# Side-chain replacements in a minibinder against brain fatty acid binding protein 7

The target is brain fatty acid binding protein 7 from Characoidei, a member of a family that carries lipids inside a helix-capped β-barrel. The site spans the helical cap and the neighboring strands and loops.

Target sequence: MDALCGSWKMVKSENVDDYLKALGHDDELRQIGNIVKPMITISQDGDTVVVKTETSVKSSESSFILGQELDHTTIDNRNCKSVVYVDEGQLVHVQKWDGNVTTITREVKDGQMIVTLTFEDAVAVCAYDRV

Starting minibinder, 94 residues: HLSRDARRFVERVERRLKAIARERLRERRSRGADEEDVEEIRQIIEVIMRYVIREIRRKGGRLSPREKREIEDRAYFLFGSGDLVFAGIDSDSQ

The two are predicted to dock like this:
Amino acid sequence: MDALCGSWKMVKSENVDDYLKALGHDDELRQIGNIVKPMITISQDGDTVVVKTETSVKSSESSFILGQELDHTTIDNRNCKSVVYVDEGQLVHVQKWDGNVTTITREVKDGQMIVTLTFEDAVAVCAYDRV
Amino acid sequence: HLSRDARRFVERVERRLKAIARERLRERRSRGADEEDVEEIRQIIEVIMRYVIREIRRKGGRLSPREKREIEDRAYFLFGSGDLVFAGIDSDSQ
Repeated sequence: MDALCGSWKMVKSENVDDYLKALGHDDELRQIGNIVKPMITISQDGDTVVVKTETSVKSSESSFILGQELDHTTIDNRNCKSVVYVDEGQLVHVQKWDGNVTTITREVKDGQMIVTLTFEDAVAVCAYDRV
Repeated sequence: HLSRDARRFVERVERRLKAIARERLRERRSRGADEEDVEEIRQIIEVIMRYVIREIRRKGGRLSPREKREIEDRAYFLFGSGDLVFAGIDSDSQ
């Protein structure tokens, strides 16, 4: 967890279009998703993890108590139940909605934060450099 | 070919998106990275305006007031939702 804290800027992404398509998003949202390169700030105070995301068009912040499920509406308008926990140095975020599950993992590998987004058969991988 | 009414609608949507963009760029300038942000926003608006024009053409080059509202609402949604793939895309709900 300590290694994930700090500010990170996306420098590379793979298969993001497939992930968004599997979630049911149309061509325009997918095109915009391929344009943005967000900055993510992760901080922790005790069991509370805060994830801030910033792009040129929007800033957002989410707060999670590790291991505690909460309800929230995602930016893409999914009303989901989320749980965030740490597993072997990885920050794991599971979102469930309407019988669906997506998993977002964050880990530090070779000085980069690697974020993996999985839904059904789609796997997107995004690499971030520390700012 | 778009009707005069449809062309005015296109111009209005674009002006409104650019006004929102200018306000966001003004807010962000104190944090740096303006040039990359400007290009990103330009590309996003371009995608949205292609969507708007495509929808007008699909509806025969003319729009009812309800169709204008639907297209405009979608355009604003797209502008505000362009970061769905980044980890931590959440808003707090109360």

The binder's first helix lies against the target's T55–V57 turn, its second crosses target residues E28–K37, and its third reaches toward target L20 and I75. All structures and binding effects here come from computer modelling, not measurement. Each design is compared with the parent sequence, the best one up to that point.

## F86Y

F86Y leaves predicted affinity about the same. Tyrosine stays against target P38 and trades target V36 for M10 and C126, so the site appears to accept either aromatic ring. The parent sequence keeps phenylalanine.

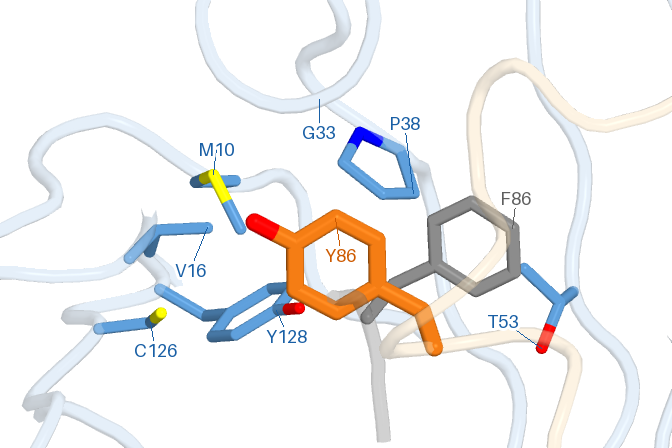
F86Y near target M10, P38 and C126, with the old side chain gray, the new one orange and target residues blue. Throughout, dashed lines are the polar contacts of just the one model drawn; the description keeps to bonds found in a majority of the models.

## R24H

R24H is expected to enhance affinity. Arginine reaches only target V57, whereas histidine lies along target S56–S59 and hydrogen-bonds to the backbone of T55 and K58. Binder D37 and E40 also gain hydrogen bonds to target S56. A compact polar ring seems to suit this turn, and R24H enters the parent sequence.

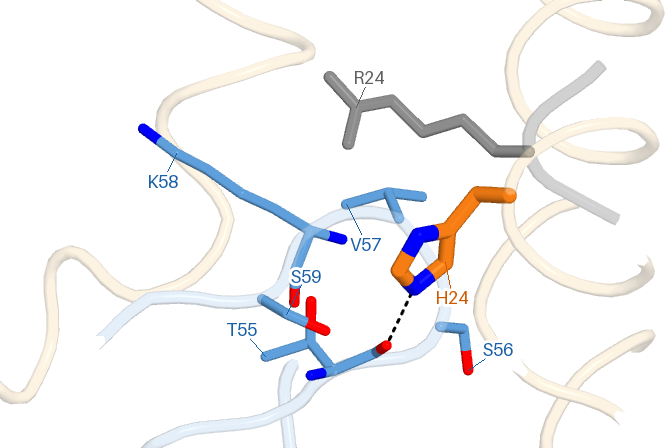
R24H beside target T55–S59.

## E40D

With E40D, predicted affinity falls sharply. Glutamate hydrogen-bonds to target S56 and the backbone of target K37; aspartate loses those bonds and rests against target I35. The charge is unchanged, so being one methylene short is the likely problem. E40 stays.

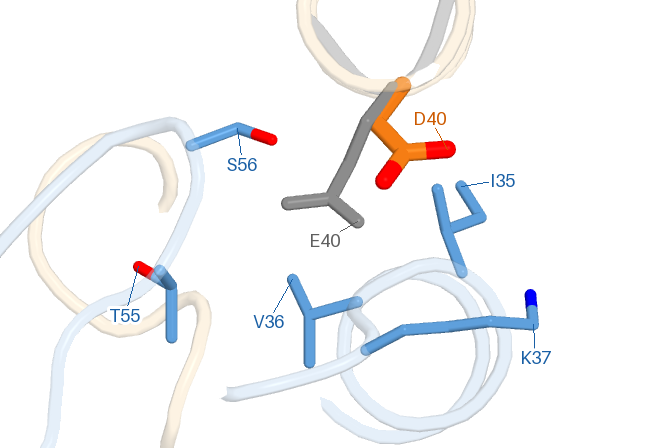
E40D among target I35, K37 and S56.

## A21E + D90E

A21E + D90E is predicted to diminish binding. Position 21 loses its slight contact with target S56, and E90 only grazes the target, as aspartate did. Binder R28 also loses its salt bridge to target E54. Neither replacement can be blamed alone, and both are dropped.

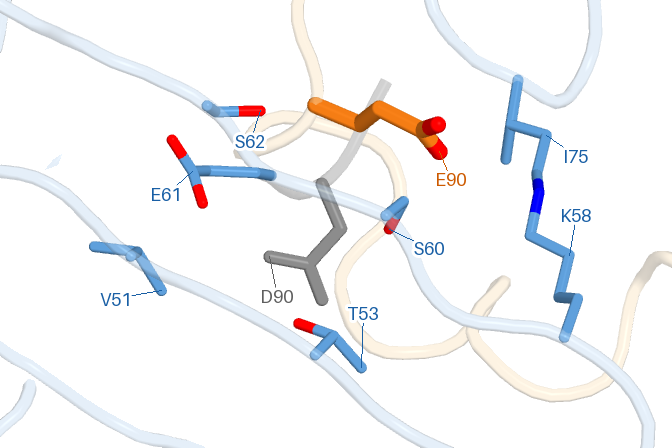
D90E near target S62 and I75.

## R74E

R74E has no clear effect on predicted affinity. Reversing the charge removes a salt bridge to target D26 and puts nothing in its place, which suggests that this pair contributes little. The parent sequence is unchanged.

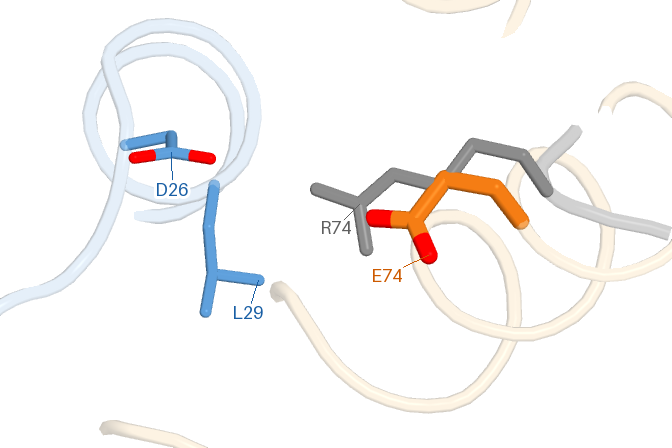
R74E near target D26 and L29.

## Q43R + L78F

Q43R + L78F is predicted to bind about as well as the parent sequence. Arginine lies against target I35 as glutamine did, while phenylalanine keeps target E28 and L29 and exchanges I32 for D26. These look like even trades, and neither is kept.

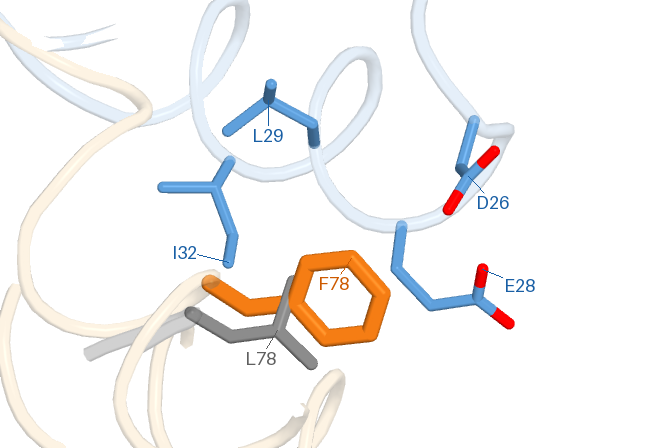
L78F beside target D26, E28, L29 and I32.

## R28Y

R28Y is expected to reduce affinity. Arginine forms a salt bridge with target E54 and a hydrogen bond to the backbone of target T55, while uncharged tyrosine only brushes them. Binder D37 and E40 also lose bonds to target S56, so R28 may help steady the whole turn. It is retained.

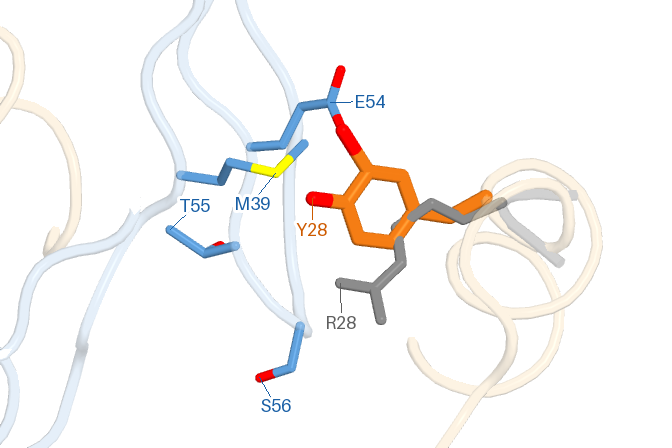
R28Y beside target E54, T55 and S56.

## L25E

Predicted affinity falls with L25E. Leucine rests against target S56, but glutamate makes no lasting contact, and binder D37 and E40 again lose bonds to that serine. Another carboxylate may be unwelcome beside this acidic pair. L25 stays.

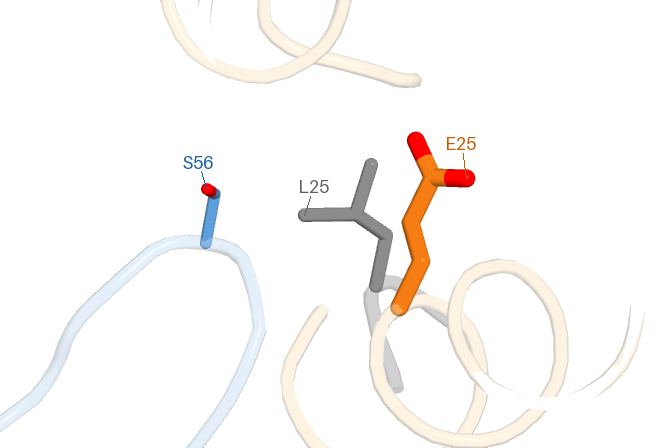
L25E next to target S56.

## H24K

H24K is predicted to bind worse. Lysine touches only target V57 and loses histidine's backbone hydrogen bonds, and the salt bridge from binder R28 to target E54 disappears. As with the original arginine, a long flexible cation seems a poorer fit than the ring, which is kept.

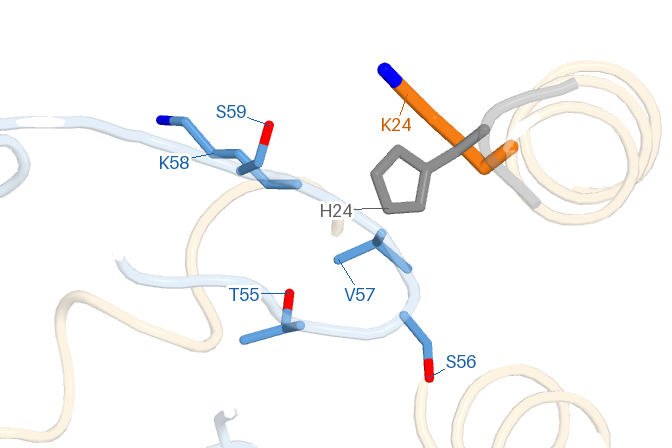
H24K along target T55–S59.

## V85I + I89R

V85I + I89R is predicted to boost binding. Isoleucine settles against target L20, which valine only grazed. Arginine leaves target H93 to lie across target S62, F64, L70 and H72, and hydrogen-bonds to the S63 backbone. Extra reach plausibly helps at both positions, though their shares cannot be separated. Both join the parent sequence.

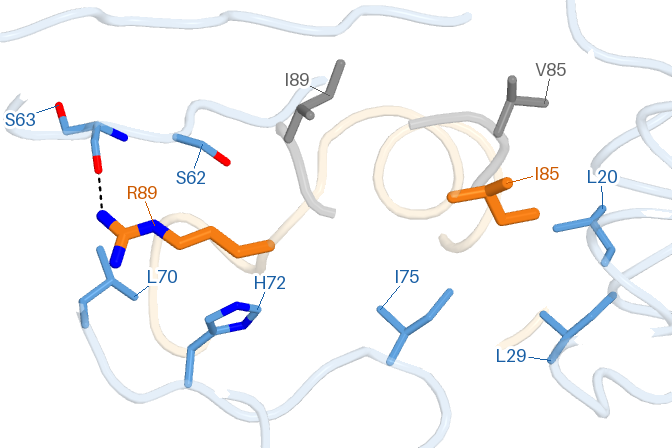
V85I + I89R near target L20, S62, S63, L70 and H72, with the old binder overlaid on the new pose.

## I41A + R54K + S91L

Predicted affinity holds steady with I41A + R54K + S91L. Alanine swaps packing against target S56 for a backbone hydrogen bond, and lysine preserves the salt bridge to target E28. Leucine gives up serine's contacts with target E61 and S62 for glancing ones elsewhere. None is carried forward.

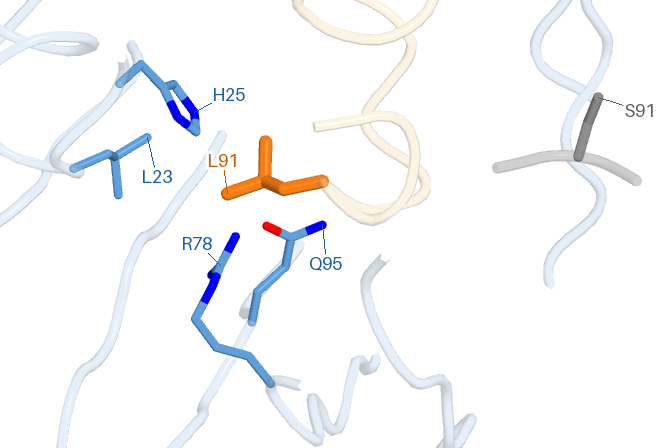
S91L near target R78 and Q95, with the old binder overlaid on the new pose.

## A21Y

A21Y is expected to reduce affinity. Tyrosine makes no more contact than alanine, while binder H24, L25 and E40 each lose an interaction with target S56. The larger side chain probably crowds its neighbors at the turn, and alanine stays.

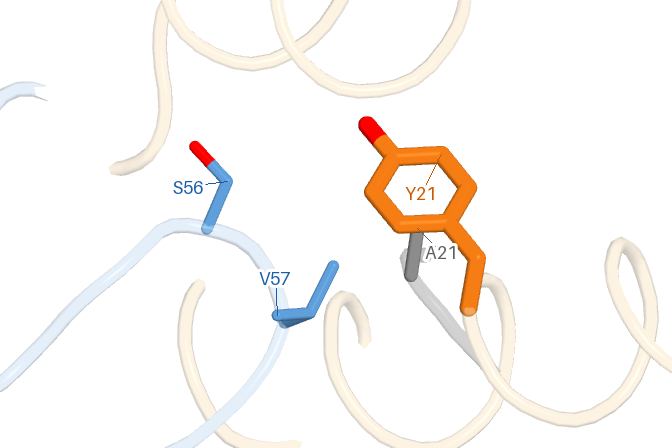
A21Y beside target S56 and V57.

## R28M + R50H + R89Y

For R28M + R50H + R89Y, predicted affinity falls. Methionine still touches target E54 but cannot form the salt bridge, H50 loses the hydrogen bond to target Q31, and Y89 gives up arginine's hold on the target S62–H72 patch. Any of these losses could contribute, and all three arginines remain.

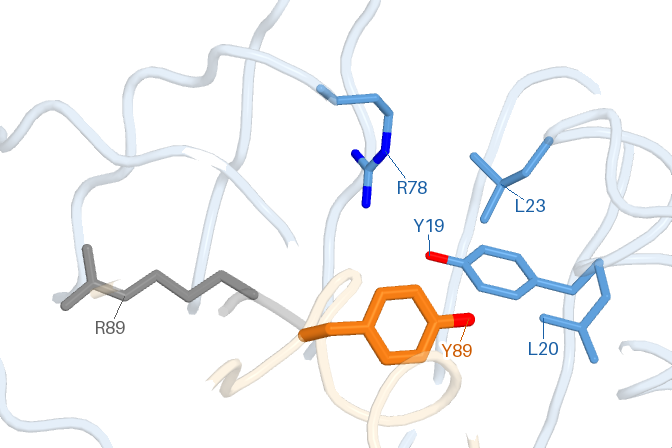
R89Y with target Y19, L20, L23 and R78, the old binder overlaid on the new pose.

## D83A + D92F

D83A + D92F makes little difference to predicted binding. Alanine loses aspartate's hydrogen bonds to target S60, while phenylalanine gives position 92 new contacts with target S62, F64, L70 and H72. Binder I85 and F86 lose some packing, so gains and losses may cancel. The pair is not adopted.

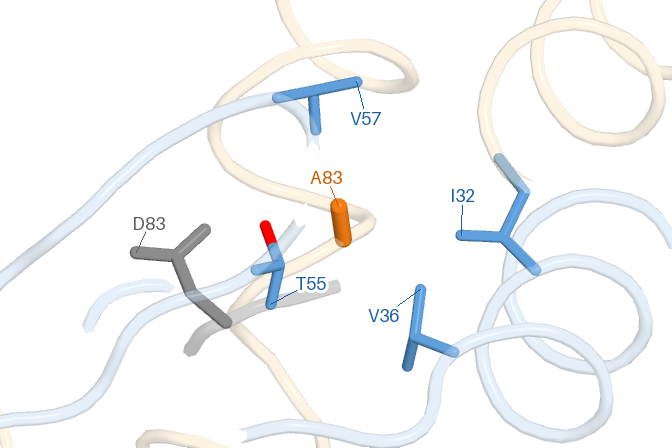
D83A near target I32, V36, T55 and V57, with the old binder overlaid on the new pose.

## R31V + S81I + G82M

R31V + S81I + G82M is predicted to bind far worse. Position 31 has no stable contact before or after. I81 now meets target L29, I75 and D76, and M82 meets target I32, V36 and T55, yet binder L25, E36 and E40 lose contacts. The added bulk may disturb the binder's seating, although the contacts do not establish a cause. All three are discarded.

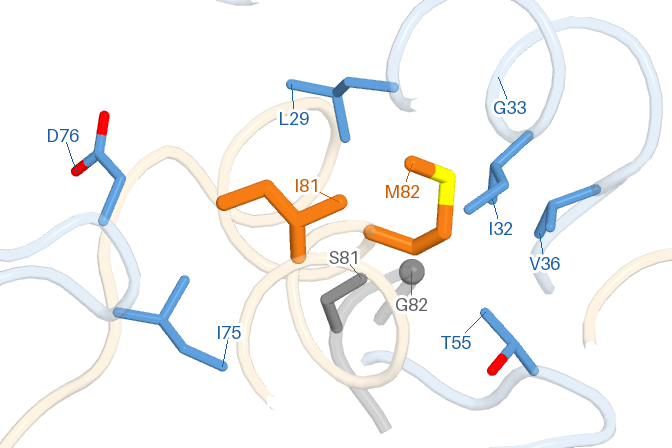
S81I + G82M among target L29, I32, V36, T55 and I75.

## H24T + R28V + E40A

Predicted affinity drops steeply with H24T + R28V + E40A. Threonine keeps only target V57, valine loses the salt bridge to target E54, and alanine loses the hydrogen bonds to target K37 and S56. Much of the polar network around the turn is gone, consistent with the single replacements at these positions. The parent sequence stands.

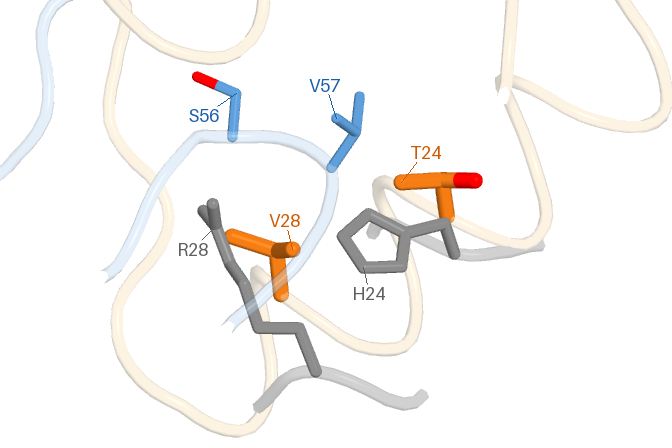
H24T + R28V beside target S56 and V57, with the old binder overlaid on the new pose.

## D83A + L84R + D90T

Predicted affinity rises with D83A + L84R + D90T. Alanine loses the bonds to target S60 but stays against K58 and S59, and arginine contacts target I75 as leucine did. Threonine, where aspartate only grazed target T73, hydrogen-bonds to its backbone and sits against T74 and I75. That contact, or the removal of negative charge, may explain the gain, but no replacement is isolated. All three enter the parent sequence.

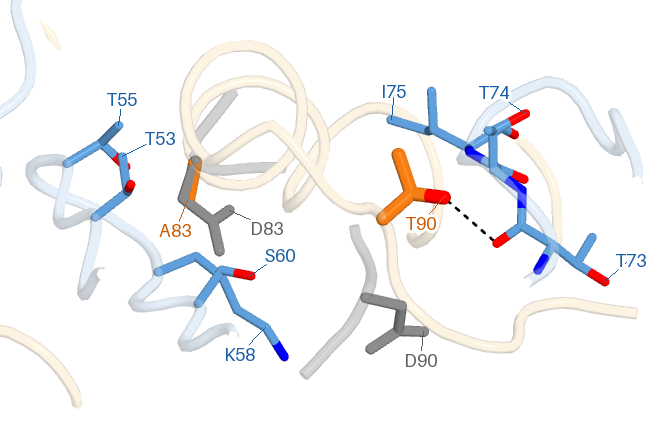
D83A + D90T near target K58, S60 and T73–I75.

## A21N + F86M

A21N + F86M is expected to reduce affinity greatly. Asparagine gains a hydrogen bond to the backbone of target S56, but methionine keeps none of phenylalanine's contacts with target M10, V16, V36, P38 and C126, and the binder changes position. Losing the aromatic anchor is a plausible cause, though crowding at position 21 may contribute. Neither is kept.

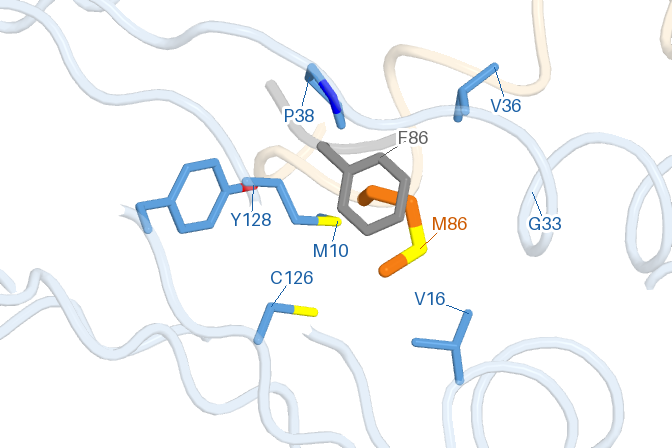
F86M near target M10, V16, V36, P38 and C126.

## The final design

The best design carries R24H + D83A + L84R + V85I + I89R + D90T. It is predicted to bind far better than the starting sequence, with a confidently modelled interface.

Final sequence: HLSRDARRFVERVERRLKAIAREHLRERRSRGADEEDVEEIRQIIEVIMRYVIREIRRKGGRLSPREKREIEDRAYFLFGSGARIFAGRTSDSQ

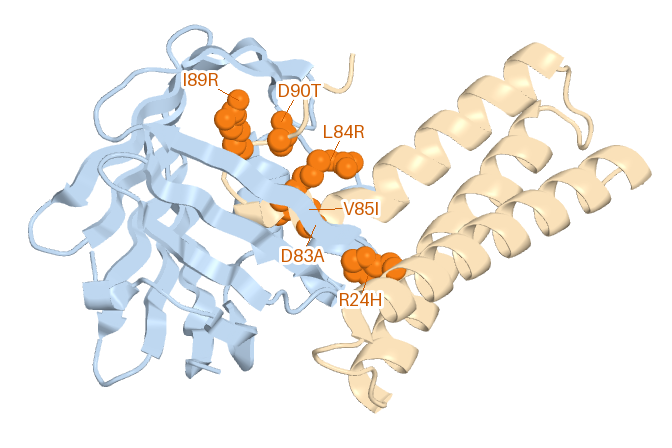
The final complex, with the target pale blue, the binder pale orange and side chains that differ from the start as orange spheres.

## What this target wants from a binder

The predictions favor a closely fitted polar network around target E54–S59: histidine at binder position 24 for backbone hydrogen bonds, arginine at 28 for target E54, and glutamate at 40, long enough to reach target K37 and S56. Alanine at 21 and leucine at 25 appear to support it.

Deeper in, they favor an aromatic ring at binder position 86, against target M10, P38 and C126. Binder I85 against target L20, R89 across target S62–H72 and T90 on target T73–I75 are favored as parts of combinations, the last alongside A83 and R84. The salt bridge from binder R74 looks dispensable.

The changes to avoid, on these predictions, are shortening E40, replacing H24 or R28, enlarging A21 and making position 25 acidic. Bulk at 81 and 82 and loss of the ring at 86 also warrant caution, though both were tested only alongside other replacements.